The starting design is an antibody Fv modelled against the Lin0777 protein, with its heavy chain set against a group of target loops and neighbouring helix residues, and its light chain beside the end of one helix.

Target sequence: MPVAIIIGTHGEAARELLKSAEMIIGKQDNVEFITFVPGENTDTLITKYKEKLDKLDTSEGVIFMVDLFGGSPYNASSQIALPEENMDVITGVNIPMLLETLSMRAASNQKDLVKTALTAGSDGVKSLKESLPKKETEVGEDDL

Starting design: VH: EVTLKESGPALVKPTQTLTLTCTFSGFSGFYGMGEVGWIRQPPGKALEWLANIDLDDEKWYNPSLKNRLTISKDTSKNQVVLTMTNMDPVDTATYYCARTVLGGENVWGQGTMVTVSS VL: DIQMTQSPSSLSASVGDRVTITCLASEDIRKFLAWYQQKPGKAPKLLIYAASYLQSGVPSRFSGSGSGTDYTLTISSLQPEDFATYYCQQGYSFPWTFGGGTKVEIK

The two are predicted to dock like this:
């Protein structure tokens, strides 16, 4: 089985991120998610993560993909992952990160896959206008 | 580069309420800060953890001081505030705020000395 | 509450010496263990988090090890700037607790 993925976000976002990714690359195995609703806390989320881990094949490692650094999904996953050599937590989950991670799982070990995910998540965020070269017509300041 | 700075009174009379403010910078905004804690150190003594607050407003207090401590955040000012009631001379210490990562404090403020005396 | 027993409480050493400081937790803290250096009049500085991960900018002569209840900070070759007080701290269970400190002095 490929590296296991658990998506953990505020609200229902993790469910919808997985649905969006699967719309593009098809159904994915060995992936789970949790929700985080008002009234829950770090302890509640630890329980939810452990239940999802029981459904996963963790023999090739686990990557938790969470939304907010320093939020409860991060804190809960970190408590599980820190003592385990084959587990890690990535924050700022987005569609580019999730797509590249899921696509590369069969060809990468867990540690290399984490590096791939970080690069994809960062590189997938662009500004249309900041990515454009400077306008050629702005040379007019030199025509004076 | 995250930086934190404590502010508050240097001198407090017994029974008064202490309010300390931690102001942080070096983020693009409040939500890049993560979890913040408060720690104190009496002169010549070991460090004592006081309280923590995370971005989901989950709060933790040292149970020996729980009824005296309140921690809160002000996202518009990039601040975390600690209030400690009924101050006593034994509470004389340097008070630090710190950014918490994995249960450890990876960035500390310079500290502010609070003296409690009549 | 988890007690952190740090030993020794003080030691004298020479530049170039290998220094080892130990920290014993009263129960399993699952590697949620940090090490700090503090110089007089200064805030503590994080050296090691998660038992064995070196904080950015900390010299490689510092290393951490351990699991369960037993943790160790090692300075492989003591430098003049390393004379300070060192603290361990567990970040596993609230209330978070610190060791009593180890003062490292010039012999």
């Amino acid at each position: 089985m490929p590296v296991a993925i658990i998506i953990g976000t505020h609200g229902e976002a993790a469910r919808e991120l997985l649905k969006s990714a699967e719309m593009i690359i098809g159904k994915q195995d060995n992936v789970e998610f949790i929700t985080f609703v008002p009234g829950e806390n770090t302890d509640t989320l630890i329980t939810k993560y452990k239940e999802k881990l029981d459904k996963l094949d963790t023999s090739e490692g686990v990557i938790f993909m969470v939304d907010l650094f320093g939020g409860s999904p991060y804190n809960a996953s970190s408590q599980i992952a820190l003592p385990e050599e084959n587990m890690d937590v990535i924050t700022g989950v987005n569609i580019p990160m999730l797509l590249e991670t899921l696509s590369m799982r069969a060809a990468s070990n867990q540690k290399d896959l984490v590096k791939t995910a970080l690069t994809a998540g960062s590189d997938g965020v662009k500004s249309l206008k900041e990515s454009l070269p400077k306008k050629e017509t702005e040379v007019g300041e030199d025509d004076l | 580069e995250v930086t934190l700075k404590e502010s508050g009174p240097a001198l407090v009379k017994p029974t008064q309420t202490l309010t300390l403010t931690c102001t942080f910078s070096g983020f693009s905004g409040f939500y890049g800060m993560g979890e913040v804690g408060w720690i104190r150190q009496p002169p010549g003594k070991a460090l004592e953890w006081l309280a923590n607050i995370d971005l989901d407003d989950e709060k933790w207090y040292n149970p020996s001081l729980k009824n005296r401590l309140t921690i809160s955040k002000d996202t518009s000012k990039n601040q975390v505030v600690l209030t400690m009631t009924n101050m006593d001379p034994v509470d004389t210490a340097t008070y630090y705020c710190a950014r918490t990562v994995l249960g450890g404090e990876n960035v500390w403020g310079q500290g502010t000395m609070v003296t409690v005396s009549s | 509450d988890i007690q952190m027993t740090q030993s020794p409480s003080s030691l004298s050493a020479s530049v170039g010496d290998r220094v080892t400081i130990t920290c014993l937790a009263s129960e399993d803290i699952r590697k949620f263990l940090a090490w700090y250096q503090q110089k007089p009049g200064k805030a503590p500085k994080l050296l090691i988090y998660a038992a064995s991960y070196l904080q950015s900018g900390v010299p490689s002569r510092f290393s951490g090890s351990g699991s369960g209840t037993d943790y160790t900070l090692t300075i492989s070759s003591l430098q003049p700037e390393d004379f300070a007080t060192y603290y361990c701290q567990q970040g596993y269970s609230f209330p978070w607790t610190f060791g009593g400190g180890t003062k490292v002095e010039i012999k």

All structures and binding outcomes here are computational estimates, and none has been measured. Numbering runs sequentially along each chain, with no antibody scheme applied.

In CDR-H2, heavy Asp56 hydrogen-bonds to target His10 and Ser72 and lies against Phe36, while heavy Glu58 bonds to target Thr42 beside Asn41. Heavy Leu55 rests on target Leu68 and shares a backbone hydrogen bond with Gly70. Heavy Glu35 and Asp54 both bond to target Asn75, and heavy Arg99 and Val101 meet target Phe69. Light Arg30, Phe32 and Ala50 together cover target Gln79, Leu82 and Pro83. This design is the first running best.

## Variant 1: light 30

Light Arg30→Val makes for an essentially unchanged binder in the prediction. Valine sits against target Pro83 as arginine does, so this CDR-L1 contact seems to need no charge. Arginine stays.

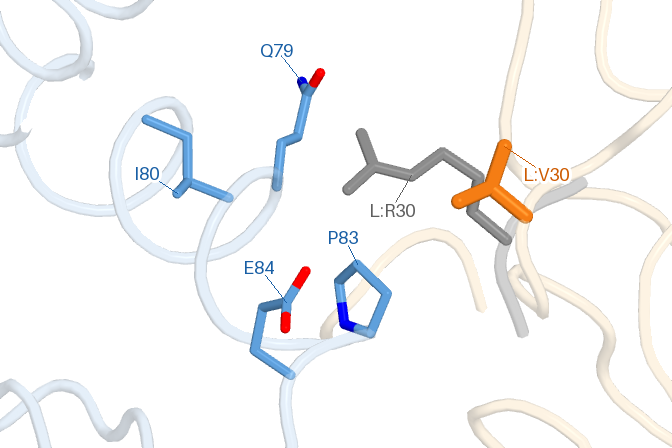
Light Arg30→Val near target Gln79, Pro83 and Glu84, with the old side chain gray, the new one orange and target residues blue. These views use one predicted model apiece and draw its polar contacts as dashes; only those that persist from model to model count as bonds in the text.

## Variant 2: light 30

For light Arg30→Lys, computed binding is about unaltered. Lysine also reaches target Pro83, suggesting that a few aliphatic carbons are all the proline ring requires. The edit is not kept.

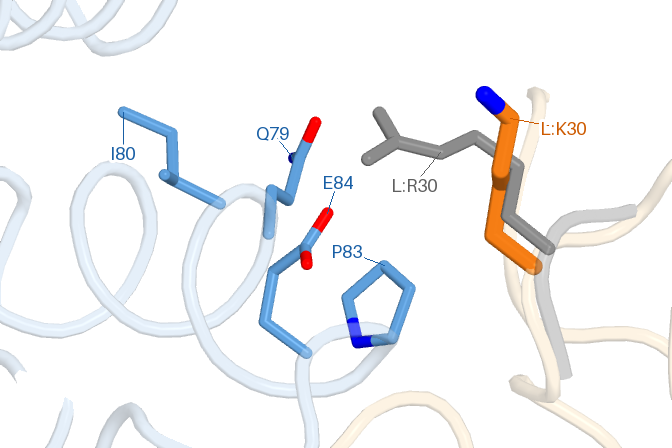
Light Arg30→Lys near target Gln79, Pro83 and Glu84.

## Variant 3: heavy 58 and 99

With heavy Glu58→Lys and Arg99→Val, predicted binding comes out weaker than for the running best. Lysine gives up the hydrogen bonds to target Thr42, valine leaves target Phe69, and heavy Leu55 loses its backbone bond to target Gly70. Replacing a hydrogen-bond acceptor with a donor at 58 is a plausible cause, though the pair does not isolate it. Both edits are dropped.

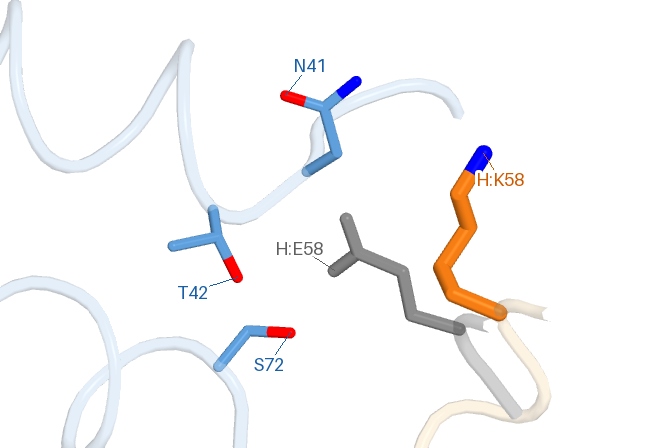
Heavy Glu58→Lys beside target Asn41, Thr42 and Ser72.

## Variant 4: light 30 and 32

Light Arg30→Gln and Phe32→Gly give a binder predicted to be about as good as the running best. Glutamine only grazes target Pro83, and removing the phenyl ring ends its contact with target Gln79 and Leu82. These CDR-L1 contacts apparently contribute little. Neither edit is kept.

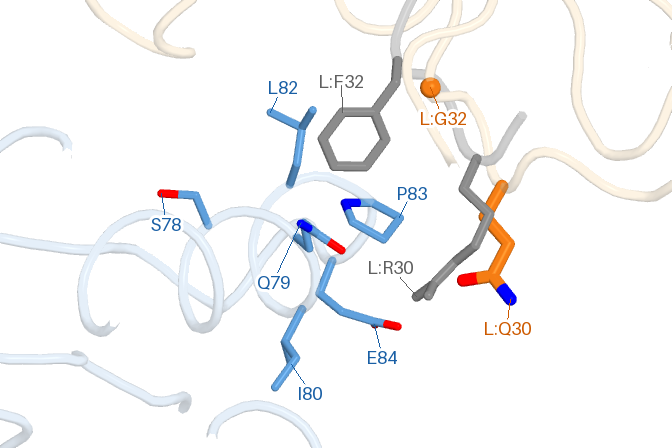
Light Arg30→Gln and Phe32→Gly opposite target Gln79, Leu82 and Pro83.

## Variant 5: heavy 56 and 58

For heavy Asp56→Leu and Glu58→Ala, computed binding is far weaker. Leucine still touches target His10 and Phe36, and alanine target Asn41, but their predecessors' hydrogen bonds to His10, Ser72 and Thr42 are gone. The pose shifts: heavy Asp54 switches from target Asn75 to Ser72, and the backbone bond to target Gly70 breaks. The two carboxylates probably help hold CDR-H2 in register, and both stay.

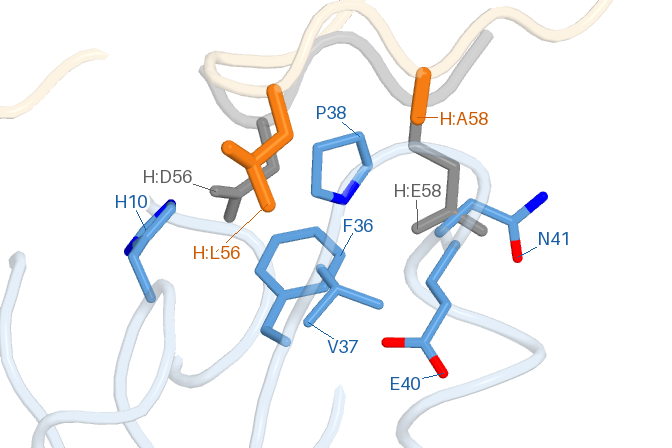
Heavy Asp56→Leu and Glu58→Ala near target His10, Phe36 and Asn41, with the old binder laid onto the new pose.

## Variant 6: heavy 56 and 58

With heavy Asp56→His and Glu58→Gln, modelled binding comes out weaker. Histidine bonds to target His10 and Ser72 but misses the Ser72 backbone, and glutamine lets go of target Thr42. The bonds to target Asn75 and Gly70 also disappear, although CDR-H3 picks up target Tyr74. Polarity alone seems insufficient, with size or charge mattering too. The pair is discarded.

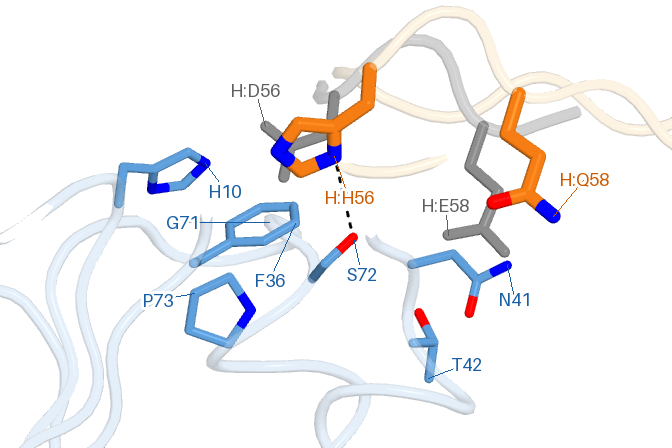
Heavy Asp56→His and Glu58→Gln among target His10, Phe36, Thr42 and Ser72.

## Variant 7: heavy 35 and 101

Heavy Glu35→Leu and Val101→Glu make for a binder of about the same predicted strength. Leucine cannot keep the hydrogen bond to target Asn75, while glutamate takes over valine's contact with target Phe69. That bond looks dispensable, unless the two edits offset each other. Neither is carried forward.

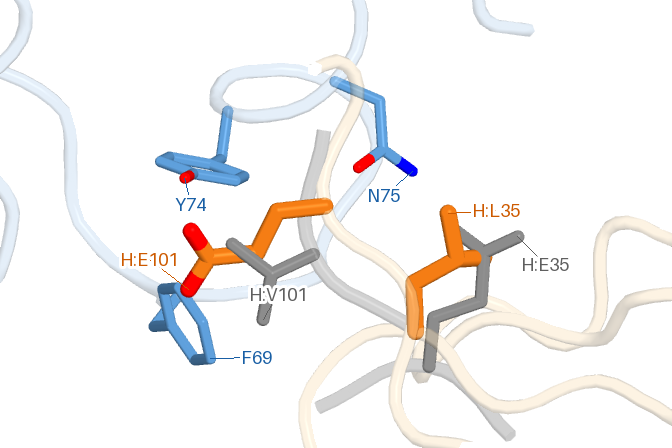
Heavy Glu35→Leu and Val101→Glu near target Phe69, Tyr74 and Asn75.

## Variant 8: heavy 34 and 56

The calculation for heavy Gly34→Asn and Asp56→Phe gives far weaker binding. Position 34 only skims target Phe69 and Gly70 either way. Phenylalanine lies against target His10, Leu68 and Gly71 with none of aspartate's hydrogen bonds, and its neighbours, heavy Asp54 and Leu55, lose their holds on target Asn75, Leu68 and Gly70. A bulky ring in a polar site is the likelier cause. Both edits are dropped.

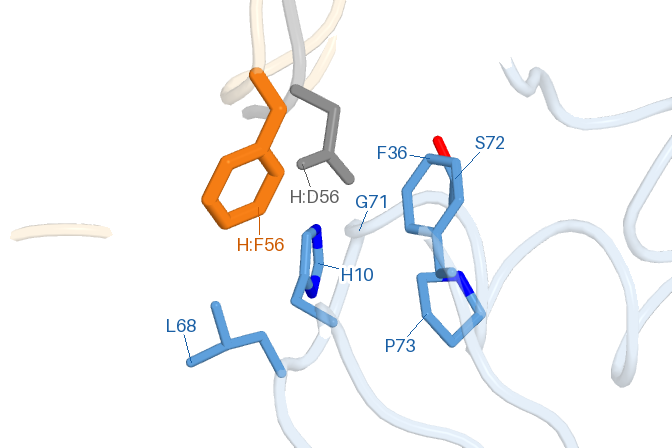
Heavy Asp56→Phe among target His10, Phe36, Leu68 and Ser72.

## Variant 9: heavy 35 and 55

With heavy Glu35→His and Leu55→Tyr, binding is predicted to fall below the running best. Histidine preserves the bond to target Asn75, and tyrosine still meets target Leu68, but the backbone bond to Gly70 is lost. The larger ring may hold the two main chains apart, though either edit could be responsible. The starting design stands.

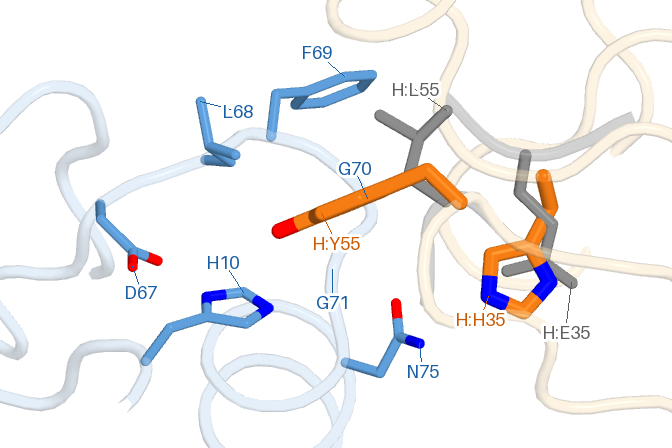
Heavy Glu35→His and Leu55→Tyr near target Leu68, Gly70 and Asn75.

## Variant 10: heavy 29 and 54

Heavy Gly29→Ser and Asp54→Asn make for a better predicted binder. Position 29 has no lasting contact before or after. Asn54 bonds to target Ser72 where aspartate bonds to Asn75, and heavy Glu58 settles against target Thr42. A neutral amide may fit more comfortably beside the acidic heavy Asp56 and Glu58, but an indirect effect of the serine cannot be excluded. Both edits enter the running best.

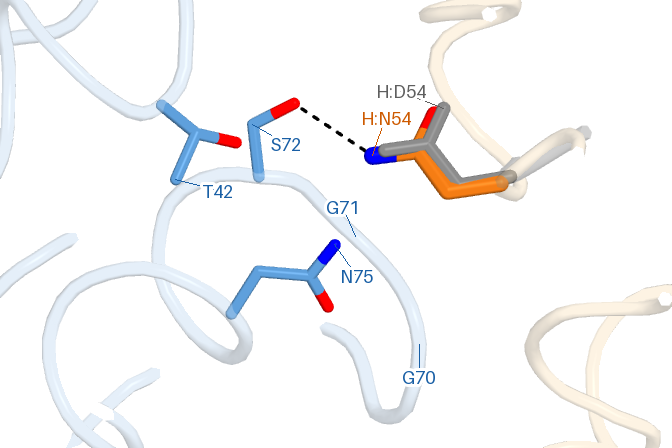
Heavy Asp54→Asn near target Thr42, Ser72 and Asn75.

## Variant 11: light 31

For light Lys31→Leu, computed binding is much the same. A glancing contact with target Leu82 becomes a fuller one with Pro83, yet the hydrophobic side chain brings no evident benefit. Lysine is retained.

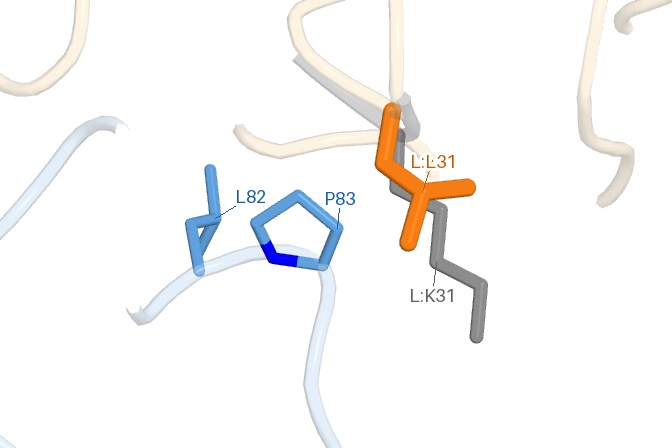
Light Lys31→Leu beside target Leu82 and Pro83.

## Variant 12: heavy 99

With heavy Arg99→Ile, predicted binding comes out about equal to the running best. Arginine only brushes target Phe69 in this background, and isoleucine has no consistent contact. This tolerance suggests that Glu58→Lys is the costlier half of variant 3. The edit is not kept.

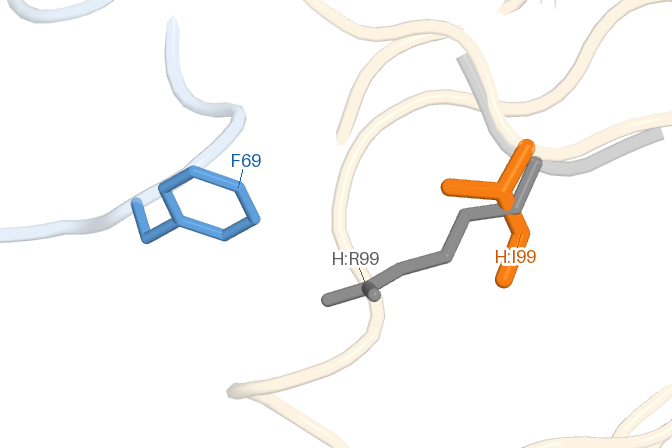
Heavy Arg99→Ile near target Phe69.

## Variant 13: heavy 35 and 56

Heavy Glu35→His and Asp56→Leu yield a far worse binder in the model. Leucine touches target His10 and Leu68 but forfeits the bonds to His10 and Ser72. Heavy His35 and Asn54 now bond to the target Gly70 backbone in place of Asn75 and Ser72, while heavy Leu55 loses its own bond there. The new bonds apparently cannot replace the network around Asp56, and the pair is rejected.

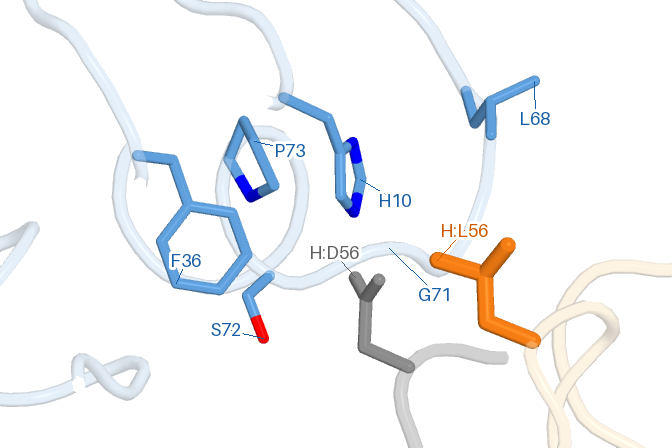
Heavy Asp56→Leu among target His10, Phe36, Leu68 and Ser72.

## Variant 14: light 31 and 92

For light Lys31→Leu and Tyr92→Trp, computed binding is tighter. Tyrosine has no regular partner, whereas tryptophan lies against target Gln79 and bonds to it through its own backbone. Leu31 only skirts target Leu82 and Pro83. Elsewhere, heavy Val101 regains target Phe69 and light Phe32 slips off Pro83. Since Lys31→Leu alone changes little, the broad indole in CDR-L3 is the probable source of the gain. Both edits are carried forward.

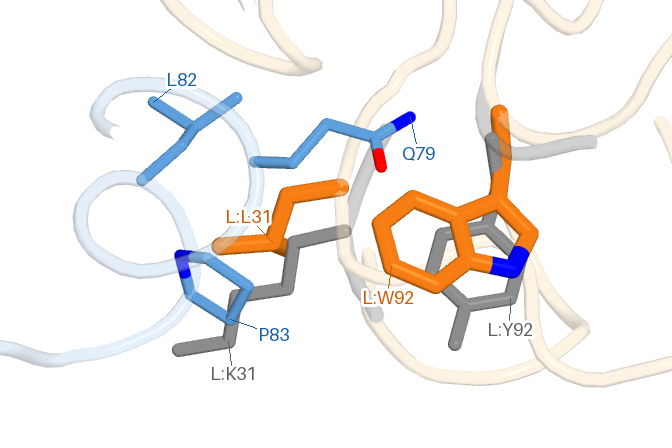
Light Lys31→Leu and Tyr92→Trp opposite target Gln79, Leu82 and Pro83.

## Variant 15: heavy 35 and 54

With heavy Glu35→His and Asn54→Ala, predicted binding comes out weaker than for the running best. Histidine keeps the bond to target Asn75 and adds one to the Gly70 backbone, but alanine has no polar group for target Ser72. Heavy Leu55 also parts from target Gly70, and heavy Asp56 from target Phe36, so Asn54 may help seat its neighbours. Neither edit is kept.

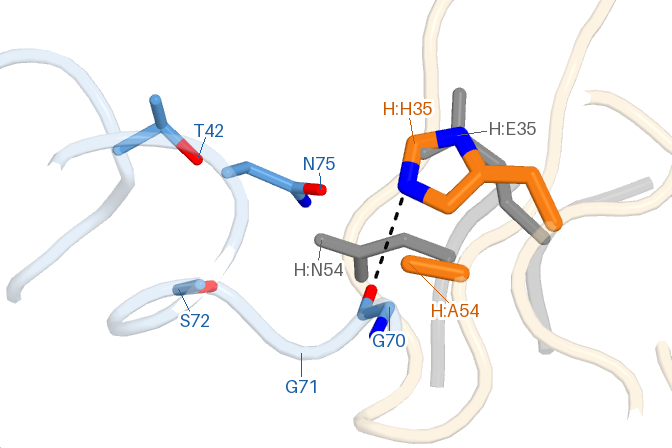
Heavy Glu35→His and Asn54→Ala near target Gly70, Ser72 and Asn75.

## Variant 16: heavy 35 and 54

Heavy Glu35→Leu and Asn54→Thr make for a worse predicted binder. The bonds from these positions to target Asn75 and Ser72 vanish, along with the same Gly70 and Phe36 contacts as in variant 15. Leu35 is tolerated in variant 7, so suspicion falls on threonine, which is polar but perhaps too short to reach Ser72. The running best is unchanged.

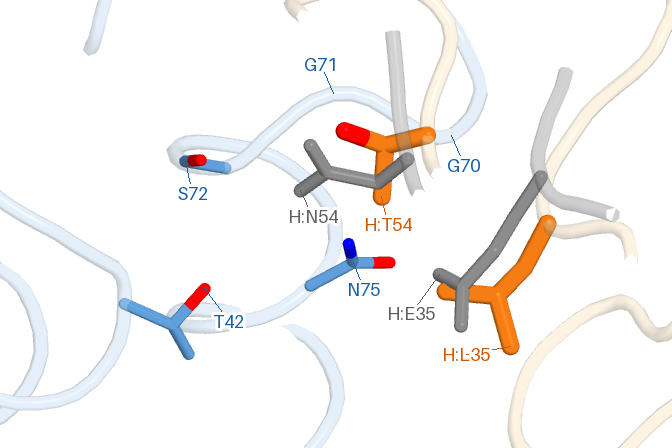
Heavy Glu35→Leu and Asn54→Thr near target Gly70, Ser72 and Asn75.

## Variant 17: light 91

For light Gly91→Glu, computed binding is tighter. Neither residue makes a persistent contact with the target. Elsewhere, heavy Val101 gains target Gly70 and Tyr74, and heavy Leu55 gains target Gly71 while losing its backbone bond to Gly70; heavy Asp56 sits less closely against target Ser72. The glutamate may act from CDR-L3 by adjusting nearby loops, but the contacts do not settle the reason. The edit is kept.

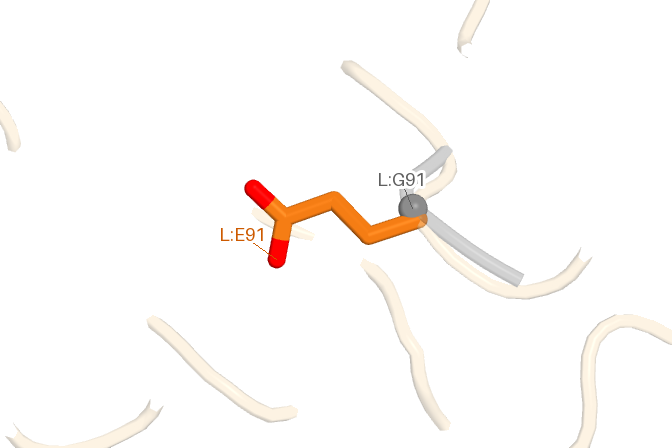
Light Gly91→Glu, with no target residue close enough to be drawn.

## The resulting design

Variant 17 is the overall best, carrying heavy Gly29→Ser and Asp54→Asn with light Lys31→Leu, Gly91→Glu and Tyr92→Trp. It is predicted to bind far better than the start, and its interface is modelled with confidence.

Final design: VH: EVTLKESGPALVKPTQTLTLTCTFSGFSSFYGMGEVGWIRQPPGKALEWLANINLDDEKWYNPSLKNRLTISKDTSKNQVVLTMTNMDPVDTATYYCARTVLGGENVWGQGTMVTVSS VL: DIQMTQSPSSLSASVGDRVTITCLASEDIRLFLAWYQQKPGKAPKLLIYAASYLQSGVPSRFSGSGSGTDYTLTISSLQPEDFATYYCQQEWSFPWTFGGGTKVEIK

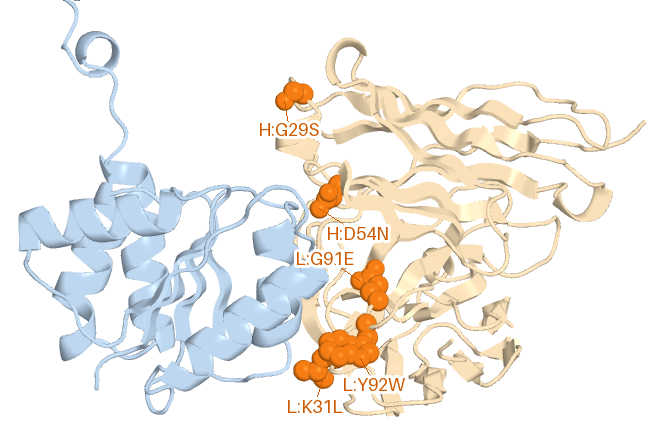
The whole final complex, with the target pale blue, the binder pale orange and side chains that differ from the start as orange spheres.

## What this target wants

The predictions favor a closely fitted polar CDR-H2: asparagine at heavy 54 for target Ser72, aspartate at heavy 56 for target His10 and Ser72, and glutamate at heavy 58 for target Thr42, with leucine at heavy 55 covering target Leu68. These preferences are inferred from paired edits. On the light chain, the predictions favor tryptophan at 92 against target Gln79 and glutamate at 91, whose benefit appears indirect. Light 30 to 32 and heavy 99 look permissive, as, less certainly, do heavy 35 and 101.

The main thing to avoid is a hydrophobic residue at heavy 56, since every variant with one is predicted to bind far worse. Replacing the acid at heavy 58, shortening heavy 54 or enlarging heavy 55 also accompanies weaker predicted binding. Every weakened variant loses heavy Leu55's backbone bond to target Gly70, but so does the best design, so the side-chain hydrogen bonds to target His10, Thr42 and Ser72 look like the ones to preserve.